Student: An asparagine, hydrogen-bonded to the antibody's heavy chain, sits amid the methionine-rich helices of this site. The target is a DUF305 domain-containing protein from Betaproteobacteria, or possibly one domain of it.

Its sequence is: MAPMHKGTAGPHDMKASMMMGMDGMQKMPMSGDTDKDFAMMMKLHHQQALNMAELELANGKSAEMKAMARQIIAAQKKEIAQFDKWLAKQK

The starting antibody Fv is: VH: EVQLVESGGGLVQPGGSLRLSCAASFFDLRPYRMNWVRQAPGKGLEWVSWISVLEDFIYYADSVKGRFTISRDNAKNSLSLQMNSLRDEDTAVYYCARQRLNIFPHYIDVWGQGTTVTVSS VL: DIQMTQSPSSVSASVGDRVTITCRASQGIFNYLAWYQQKPGKAPKFLIYAASYLQSGVPSRFSGSGSGTDFTLTISSLQPEDFATYYCLQQFSLLFTFGGGTKVEIK

Predicted complex (target, then binder):
């Protein structure tokens, strides 16, 4: 079975994408400052959630799930901006 | 092979406007984020803007915010950049660029050849 | 904004040389870093994503490393077609930032 029309997973599938994300997290040391580490890890989580939600909007078939994806996008976009603003004031 | 082709560049006076277009060929634009990136003569690359797959989010570099508007027409397989209140520093080659959307790291993978905008008195 | 400091701004090298280019981010970006090659008058060409993963068709002499703030691009044995300007790009922020570029020139 060749799912050639599932062209939104990159680089070519979900498992590979997750492994790349795990590799980046494993190699990045925590600062030891709880507030900075929280903001950075939550920003990463939120970016991944936005990408998932956008993939649902592009490829999903359920009106209900697409509506949930839009709500997730709006809320977490706002929080990413808050994290960015706070992080920009730190060192 | 997949292709992006920009058009609409030209010479314009400061304060003027231009609209750039980018046509995608041999692939469907819909599942991709789309970007504009520019390069002033003799300078490095500068990211300008990106737009999400269904236009739910749009981001601009501070240098163009309020003056430029990115848009896409998925039915026409095209991306646009409306540029208003142009300044000398907007002189550059403008590239259209495709971005794969991943849950984890994502990346710009395909670039057009660029269209030149010259803003001069 | 996340600032990307790329160094050196230029390097003169001979065919066969090992070339190392660095990018430093002003804050942690995990592995949300890509590398691009640009030849004069041409569009940039995609080389490396997620700091260390080679795009299909890129020769194995290219490698990338790093996570967090410090990243490198290495060309293990420079070839004539590798003389170009190289750019890093961070995409951890929703506002993307390129490094200033490194021009690799014939010695």
């Amino acid at each position: 079975m060749a799912p050639m029309h599932k062209g939104t997973a990159g680089p070519h599938d979900m498992k590979a994408s997750m492994m790349m994300g795990m590799d980046g997290m494993q190699k990045m040391p925590m600062s030891g400052d709880t507030d900075k580490d929280f903001a950075m890890m939550m920003k990463l989580h939120h970016q991944q959630a936005l990408n998932m939600a956008e993939l649902e909007l592009a490829n999903g078939k359920s009106a209900e799930m697409k509506a949930m994806a839009r709500q997730i996008i709006a809320a977490q976009k706002k929080e990413i901006a808050q994290f960015d603003k706070w992080l920009a004031k730190q060192k | 092979e997949v292709q992006l082709v920009e058009s609409g560049g030209g010479l314009v006076q400061p304060g003027g406007s231009l609209r750039l277009s980018c046509a995608a060929s041999f692939f469907d634009l819909r599942p991709y984020r789309m970007n504009w990136v520019r390069q002033a003569p003799g300078k490095g690359l500068e990211w300008v803007s990106w737009i999400s797959v269904l236009e739910d989010f749009i981001y601009y570099a501070d240098s163009v915010k309020g003056r430029f508007t990115i848009s896409r027409d998925n039915a026409k397989n095209s991306l646009s950049l409306q540029m208003n209140s142009l300044r000398d520093e907007d002189t550059a080659v403008y590239y259209c660029a495709r971005q794969r959307l991943n849950i984890f790291p994502h990346y710009i993978d395909v670039w057009g050849q660029g269209t030149t905008v010259t803003v001069s008195s | 904004d996340i600032q990307m400091t790329q160094s050196p701004s230029s390097v003169s090298a001979s065919v066969g040389d090992r070339v190392t280019i660095t990018c430093r981010a002003s804050q942690g970006i995990f592995n949300y870093l890509a590398w691009y090659q640009q030849k004069p008058g041409k569009a940039p060409k995609f080389l490396i994503y997620a700091a260390s993963y080679l795009q299909s068709g890129v020769p194995s002499r290219f490698s990338g490393s790093g996570s967090g703030t410090d990243f490198t691009l290495t060309i293990s044995s420079l070839q004539p077609e590798d003389f170009a300007t190289y750019y890093c790009l961070q995409q951890f922020s929703l506002l993307f930032t390129f490094g200033g570029g490194t021009k690799v020139e014939i010695k």

How should I read the comparisons?

Tutor: Every structure and binding outcome here is a computer prediction based on a model's rating of the interface, with nothing measured. Each round is compared with the template, the best design so far. Numbering is sequential along each chain. Antibody residues are marked heavy or light; the rest, like that asparagine, Asn51, are the target's.

Student: Light Phe30 lies against target Met25, Met28, Met40, Met41 and Leu44. What does light F30W do?

Tutor: It is predicted to weaken binding greatly, so the template stays. The complex cannot be modelled reliably, leaving no new contacts to inspect. Tryptophan may be too bulky for this hydrophobic pocket.

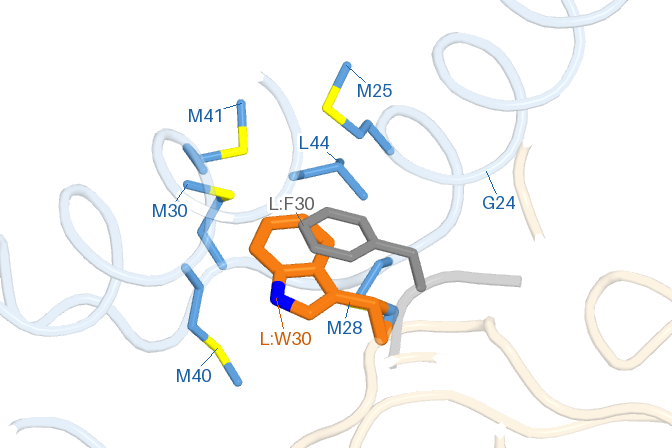
Light F30W, old side chain gray and new orange, with target residues including Met25, Met28, Met40 and Leu44 in blue. In every panel, a dashed line is a polar contact in that particular model; only those that persist from model to model count as bonds in the text.

Student: Heavy Pro105 touches Met20. What about heavy P105I?

Tutor: The modelled interface improves greatly, and this becomes the template. The isoleucine contacts Ser17 as well as Met20, and light Leu94 reaches Gln47, although heavy Phe104 loses its Gly21 contact and backbone hydrogen bond to Ser17. A larger nonpolar side chain may fit the helix better, or removing proline may let the loop resettle.

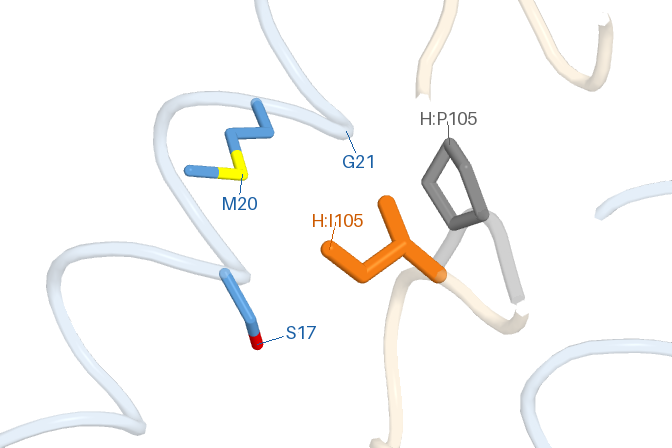
Heavy P105I with target Ser17, Met20 and Gly21.

Student: Light Tyr53 rests on Met20, and light Leu94 on Gln47 and Ile80. How does light Y53R/L94I fare?

Tutor: It is inferior by the score and is dropped. The arginine still meets Met20, but the new isoleucine only grazes Gln47 and leaves Ile80. Heavy Ile105 also loses Met20. Poorer packing may be the cost, though neither mutation can be singled out.

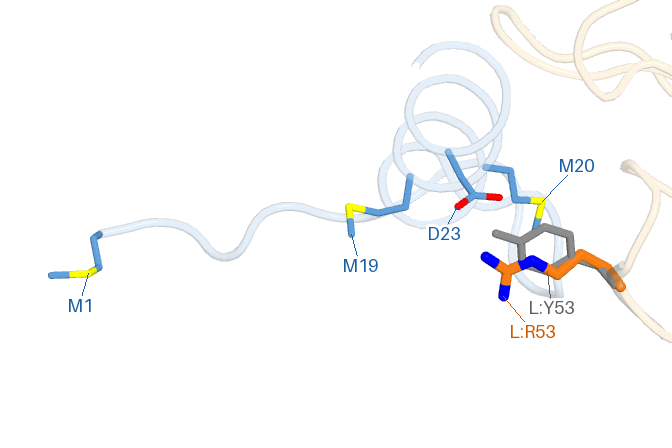
Light Y53R with target Met19, Met20 and Asp23.

Student: Heavy Asp56 forms a salt bridge with Arg70, and light Phe30 sits among the methionines. What happens with heavy D56W/light F30M?

Tutor: Predicted binding weakens sharply, and the template stands. No trustworthy arrangement of the complex emerges. Giving up a charge pair and a well-packed ring together is a plausible cause, but their shares are unknown.

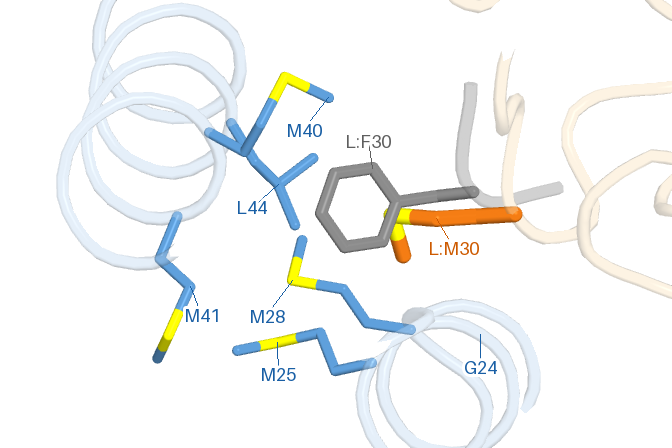
Light F30M with target Met25, Met28, Met40, Met41 and Leu44.

Student: Light Ser56 just brushes Pro3. And light S56V?

Tutor: The result is about level by the score, so serine stays. The valine finds no lasting contact, which suggests this position lies too far out for extra hydrophobic surface to matter.

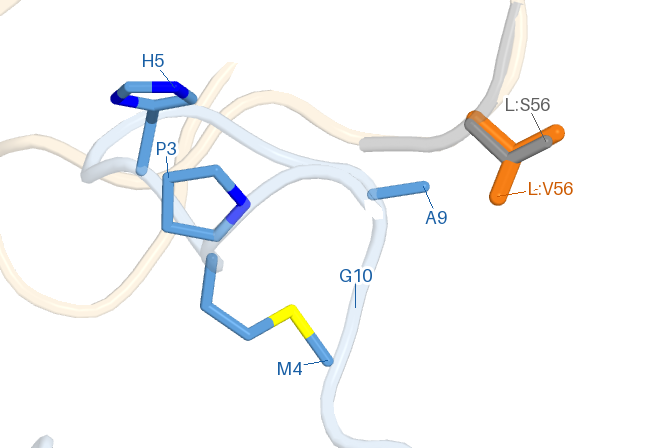
Light S56V with target Pro3, Met4 and His5.

Student: Heavy Phe104 contacts Ser17, Met18 and Gln48. Light Asn31 touches Gly24 and hydrogen-bonds to the Met20 backbone. What follows from heavy F104R/light N31R?

Tutor: The modelled interface deteriorates, and neither is kept. The antibody shifts: heavy Arg104 meets Met22 and hydrogen-bonds to Gln48, while light Arg31 bonds to the Gly24 backbone and touches Met25. Heavy Ile105 moves from Met20 to Met25. Two long, charged side chains probably suit this largely nonpolar stretch poorly, despite finding partners.

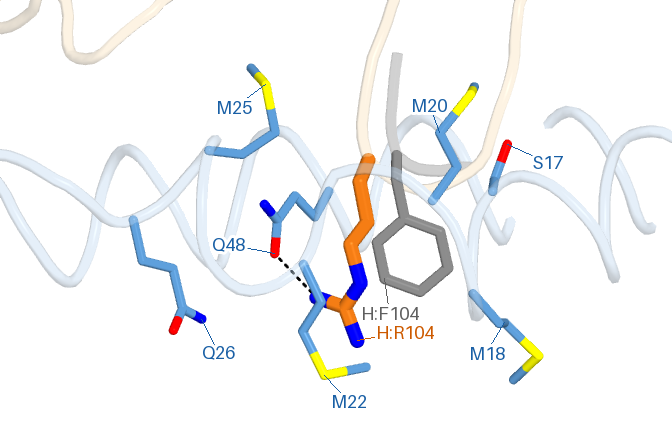
Heavy F104R with target Ser17, Met18, Met22 and Gln48.

Student: Heavy Val53 lies against Glu54 and makes a backbone hydrogen bond to it. What does heavy V53R give?

Tutor: It is predicted to weaken binding, so valine remains. Yet the arginine keeps that bond, adds a salt bridge to Glu54 and reaches Leu55 and Ala58. These contacts do not explain the result. Perhaps burying another charge costs more than it returns, since heavy Arg33 already pairs with Glu54.

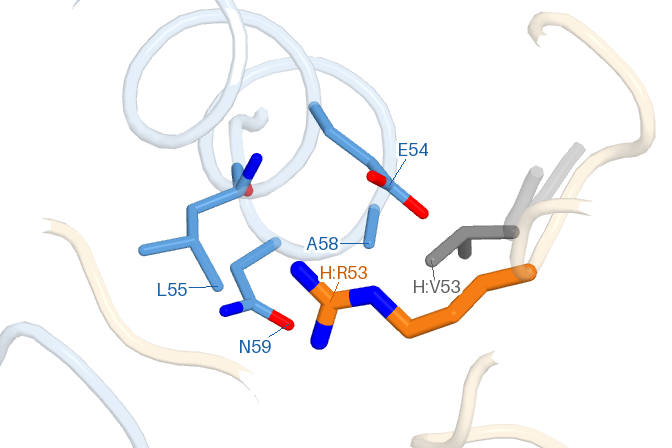
Heavy V53R with target Glu54, Leu55, Ala58 and Asn59.

Student: Heavy Asp28 has no stable contact, while heavy Phe57 leans on Ile73 and Lys77. How about heavy D28T/F57L?

Tutor: The pair is superior by the score, and both enter the template. The threonine remains unengaged, but the leucine keeps both contacts and adds Leu50. Nearby, heavy Ser52 hydrogen-bonds to Glu54, and heavy Asp56 settles against Arg70 and Ile73. Leucine may fit between these helices more snugly, although its contribution is not isolated.

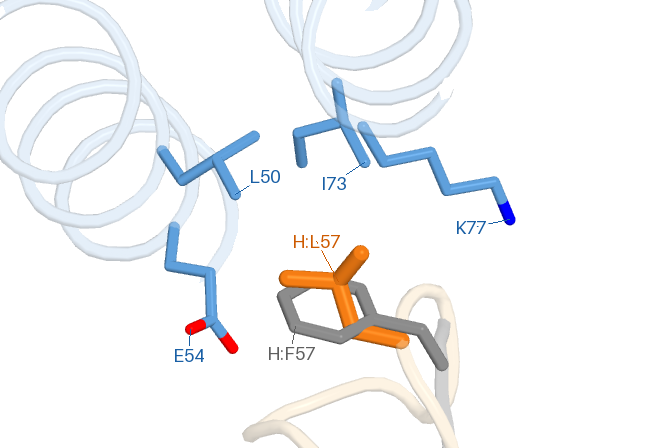
Heavy F57L with target Leu50, Glu54, Ile73 and Lys77.

Student: Heavy Ile105 touches Ser17 and Met20. Light Phe92 covers Met40, Lys43 and Leu44, with a backbone hydrogen bond to Gln47. What comes of heavy I105T/light F92S?

Tutor: Binding is predicted to weaken, and the template is unchanged. The threonine keeps Met20 and hydrogen-bonds to Ser17. The serine bonds to Lys43 and retains the Gln47 bond, but the ring's packing disappears, and light Phe30 loses Gly24 and Met25. New hydrogen bonds, which compete with water, probably fail to repay the lost nonpolar contact.

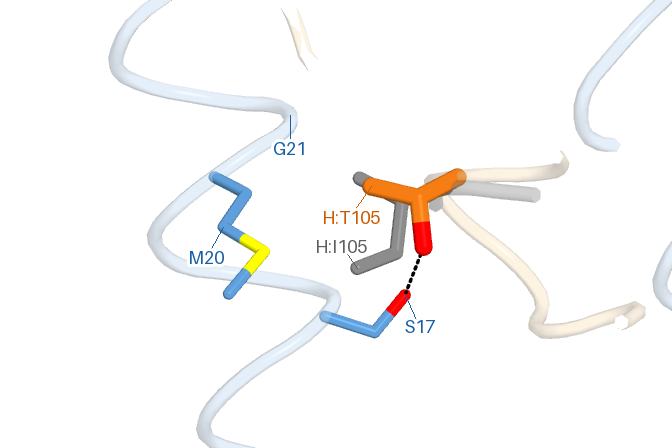
Heavy I105T with target Ser17, Met20 and Gly21.

Student: Heavy Ser52 touches and hydrogen-bonds to Glu54. Heavy Asn102 contacts Ser17 and makes a backbone bond to Asn51. Where does heavy S52G/N102D land?

Tutor: It is predicted to strengthen binding and becomes the template. The glycine hardly reaches Glu54, and the aspartate keeps only the Asn51 bond. Heavy Val53 gains Ala58 and heavy Leu57 gains Glu54, while heavy Ile105 loses Met20. Glycine might let its neighbours sit closer, but the contacts offer no clear explanation, and the credit belongs to the pair.

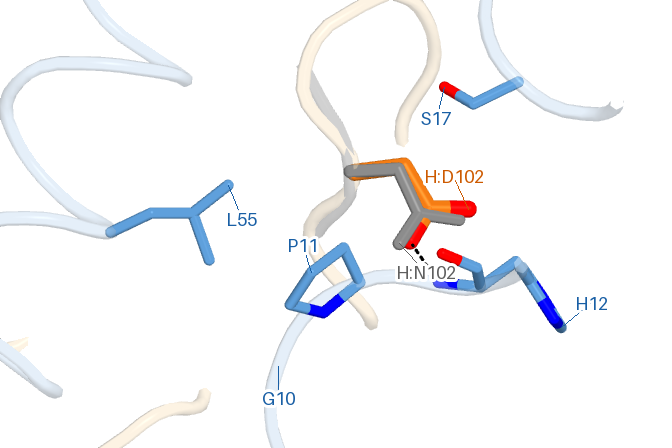
Heavy N102D with target Pro11, His12, Ser17 and Leu55.

Student: Light Phe30 now contacts Met25, Met28, Met40, Met41 and Leu44. What does light F30M do alone?

Tutor: The modelled interface deteriorates, so phenylalanine stays. The methionine picks up Gly24 but misses Met40 and Met41, and light Ser67 loses its hydrogen bond to the Gly24 backbone. Taken with the tryptophan result, this suggests a pocket sized for a phenyl ring. The steeper fall alongside heavy D56W hints that that mutation also hurts, though the templates differ.

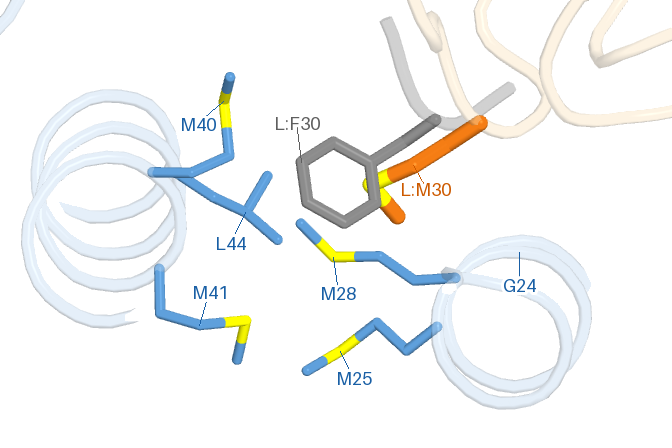
Light F30M with target Gly24, Met25, Met28, Met40, Met41 and Leu44.

Student: Heavy Arg30 hydrogen-bonds to the backbone of target Leu57 and sits near Lys66, another positive charge. Light Tyr53 touches Met20. What about heavy R30Q/light Y53P?

Tutor: Predicted binding is essentially unchanged, and neither is adopted. The glutamine touches Ala58 and bonds to its backbone, the proline still meets Met20, and heavy Ile105 regains Met20. Comparable contacts seem to replace the old ones, though opposing effects could also cancel.

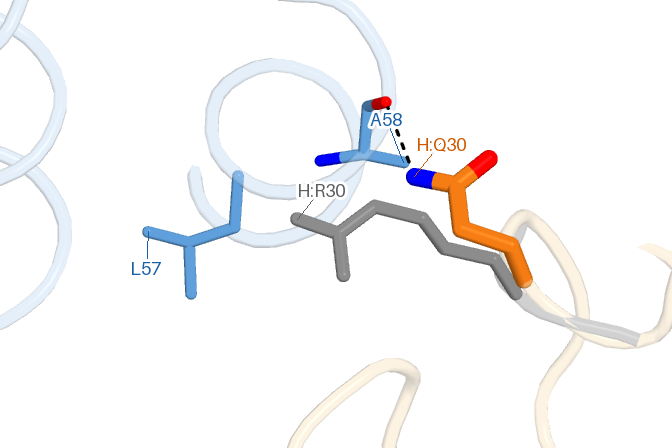
Heavy R30Q with target Leu57 and Ala58.

Student: Heavy Phe27 has no persistent target partner, and heavy Arg100 hydrogen-bonds to His12. How does heavy F27S/R100H compare?

Tutor: By the score it roughly ties the template, which stays. The serine is likewise unengaged, the histidine merely skims Ala9, and heavy Phe104 loses a backbone bond to Ser17. The bond to His12, in a target loop, appears to be worth little.

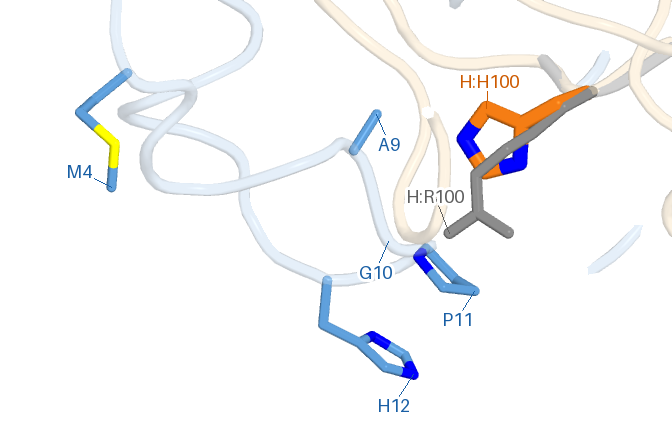
Heavy R100H with target Ala9, Gly10, Pro11 and His12.

Student: Heavy Val53 contacts Glu54 and Ala58, while heavy Leu57 touches Leu50, Glu54, Ile73 and Lys77. What does heavy V53R/L57I do?

Tutor: The modelled interface deteriorates greatly, and the pair is discarded. The arginine touches Glu54 and Leu55, keeping the backbone bond without forming a salt bridge. The isoleucine holds only Leu50 and Ile73. Heavy Asp56 loses its bridge to Arg70 and ends up near the similarly negative Glu54. The loop probably rearranges, exchanging attraction for repulsion.

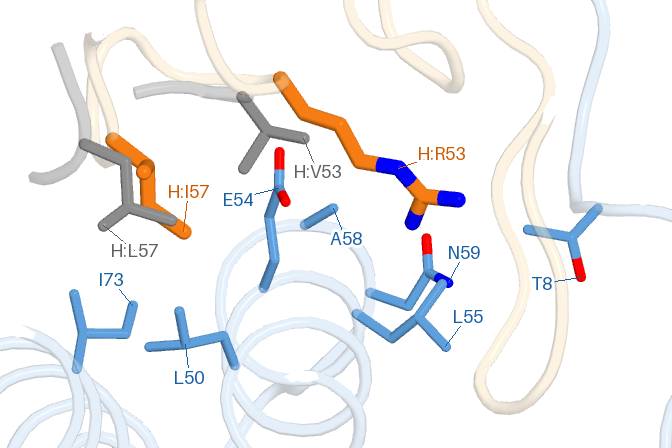
Heavy V53R/L57I with target Leu50, Glu54, Leu55, Ala58 and Ile73.

Student: Heavy Pro31 grazes Ala58 and Asn59, and heavy Asp102 has its backbone bond to Asn51. And heavy P31G/D102T?

Tutor: The modelled interface holds about steady, so the template remains. The glycine brushes Ala58. The threonine keeps the Asn51 bond, touches Pro11 and hydrogen-bonds to Ser17, but heavy Val53 loses Ala58 and heavy Leu101 loses Glu54. Gains and losses may balance.

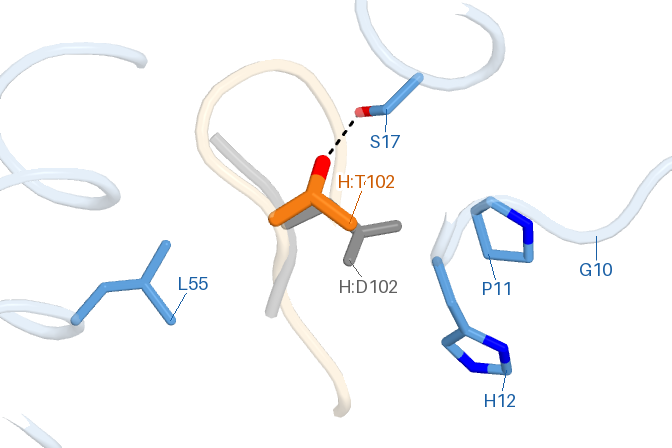
Heavy D102T with target Pro11, His12, Ser17 and Leu55.

Student: Heavy Arg100 bonds to His12, while heavy Tyr107 makes no consistent contact. What happens with heavy R100L/Y107L?

Tutor: Predicted binding hardly moves, and neither is carried forward. Heavy Leu100 only skirts Ala9 and Pro11, and heavy Leu107 rests on Ala9, while other contacts come and go. Again, this target loop seems fairly indifferent to the chemistry facing it.

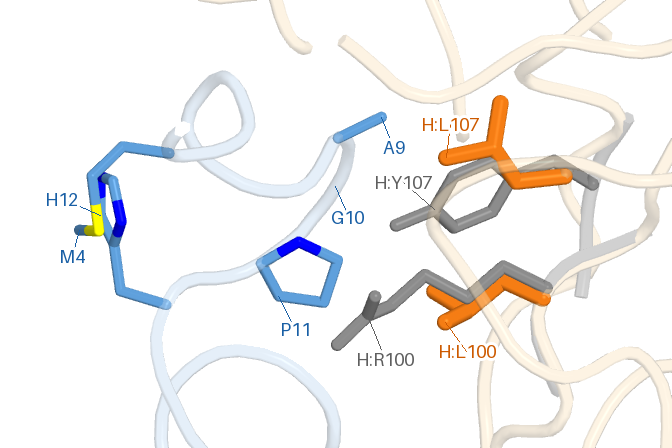
Heavy R100L/Y107L with target Ala9, Gly10, Pro11 and His12.

Student: Which design comes out best overall?

Tutor: The one carrying heavy D28T/S52G/F57L/N102D/P105I, with the light chain unchanged. It is far superior to the start by the score, and its interface is modelled with confidence.

Its sequence is: VH: EVQLVESGGGLVQPGGSLRLSCAASFFTLRPYRMNWVRQAPGKGLEWVSWIGVLEDLIYYADSVKGRFTISRDNAKNSLSLQMNSLRDEDTAVYYCARQRLDIFIHYIDVWGQGTTVTVSS VL: DIQMTQSPSSVSASVGDRVTITCRASQGIFNYLAWYQQKPGKAPKFLIYAASYLQSGVPSRFSGSGSGTDFTLTISSLQPEDFATYYCLQQFSLLFTFGGGTKVEIK

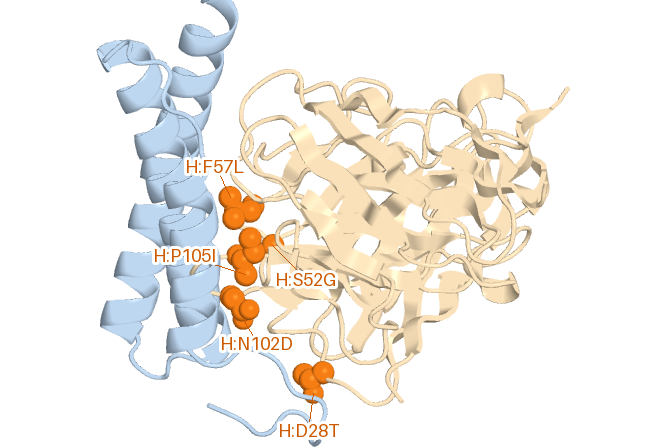
The whole final complex, target pale blue and binder pale orange, with side chains that differ from the start as orange spheres.

Student: So what does this target want from a binder?

Tutor: The predictions favor well-fitted nonpolar side chains against its helices. The clearest cases, each isolated by a single mutation, are light Phe30 in the methionine pocket and heavy Ile105 beside Ser17. Paired mutations also support heavy Phe104 by Met18, light Phe92 over Met40 and Leu44, light Leu94 by Ile80, and heavy Leu57 between Leu50 and Ile73, with the small heavy Gly52 nearby.

Polar contacts complete the modelled site. Heavy Arg33 pairs with Glu54, and heavy Asp56 with Arg70. Asn51 takes hydrogen bonds from heavy Arg33, heavy His106 and the backbone of heavy 102 and 103, though no round isolates their worth. Heavy 27, 30, 31, 100 and 107 and light 56 appear tolerant of the substitutions tried.

The predictions argue against tryptophan or methionine at light 30, arginine in place of heavy Val53, and disrupting the Arg70 salt bridge. They also favor keeping hydrophobic packing on the helices over trading it for polar or charged side chains, even ones that form new hydrogen bonds.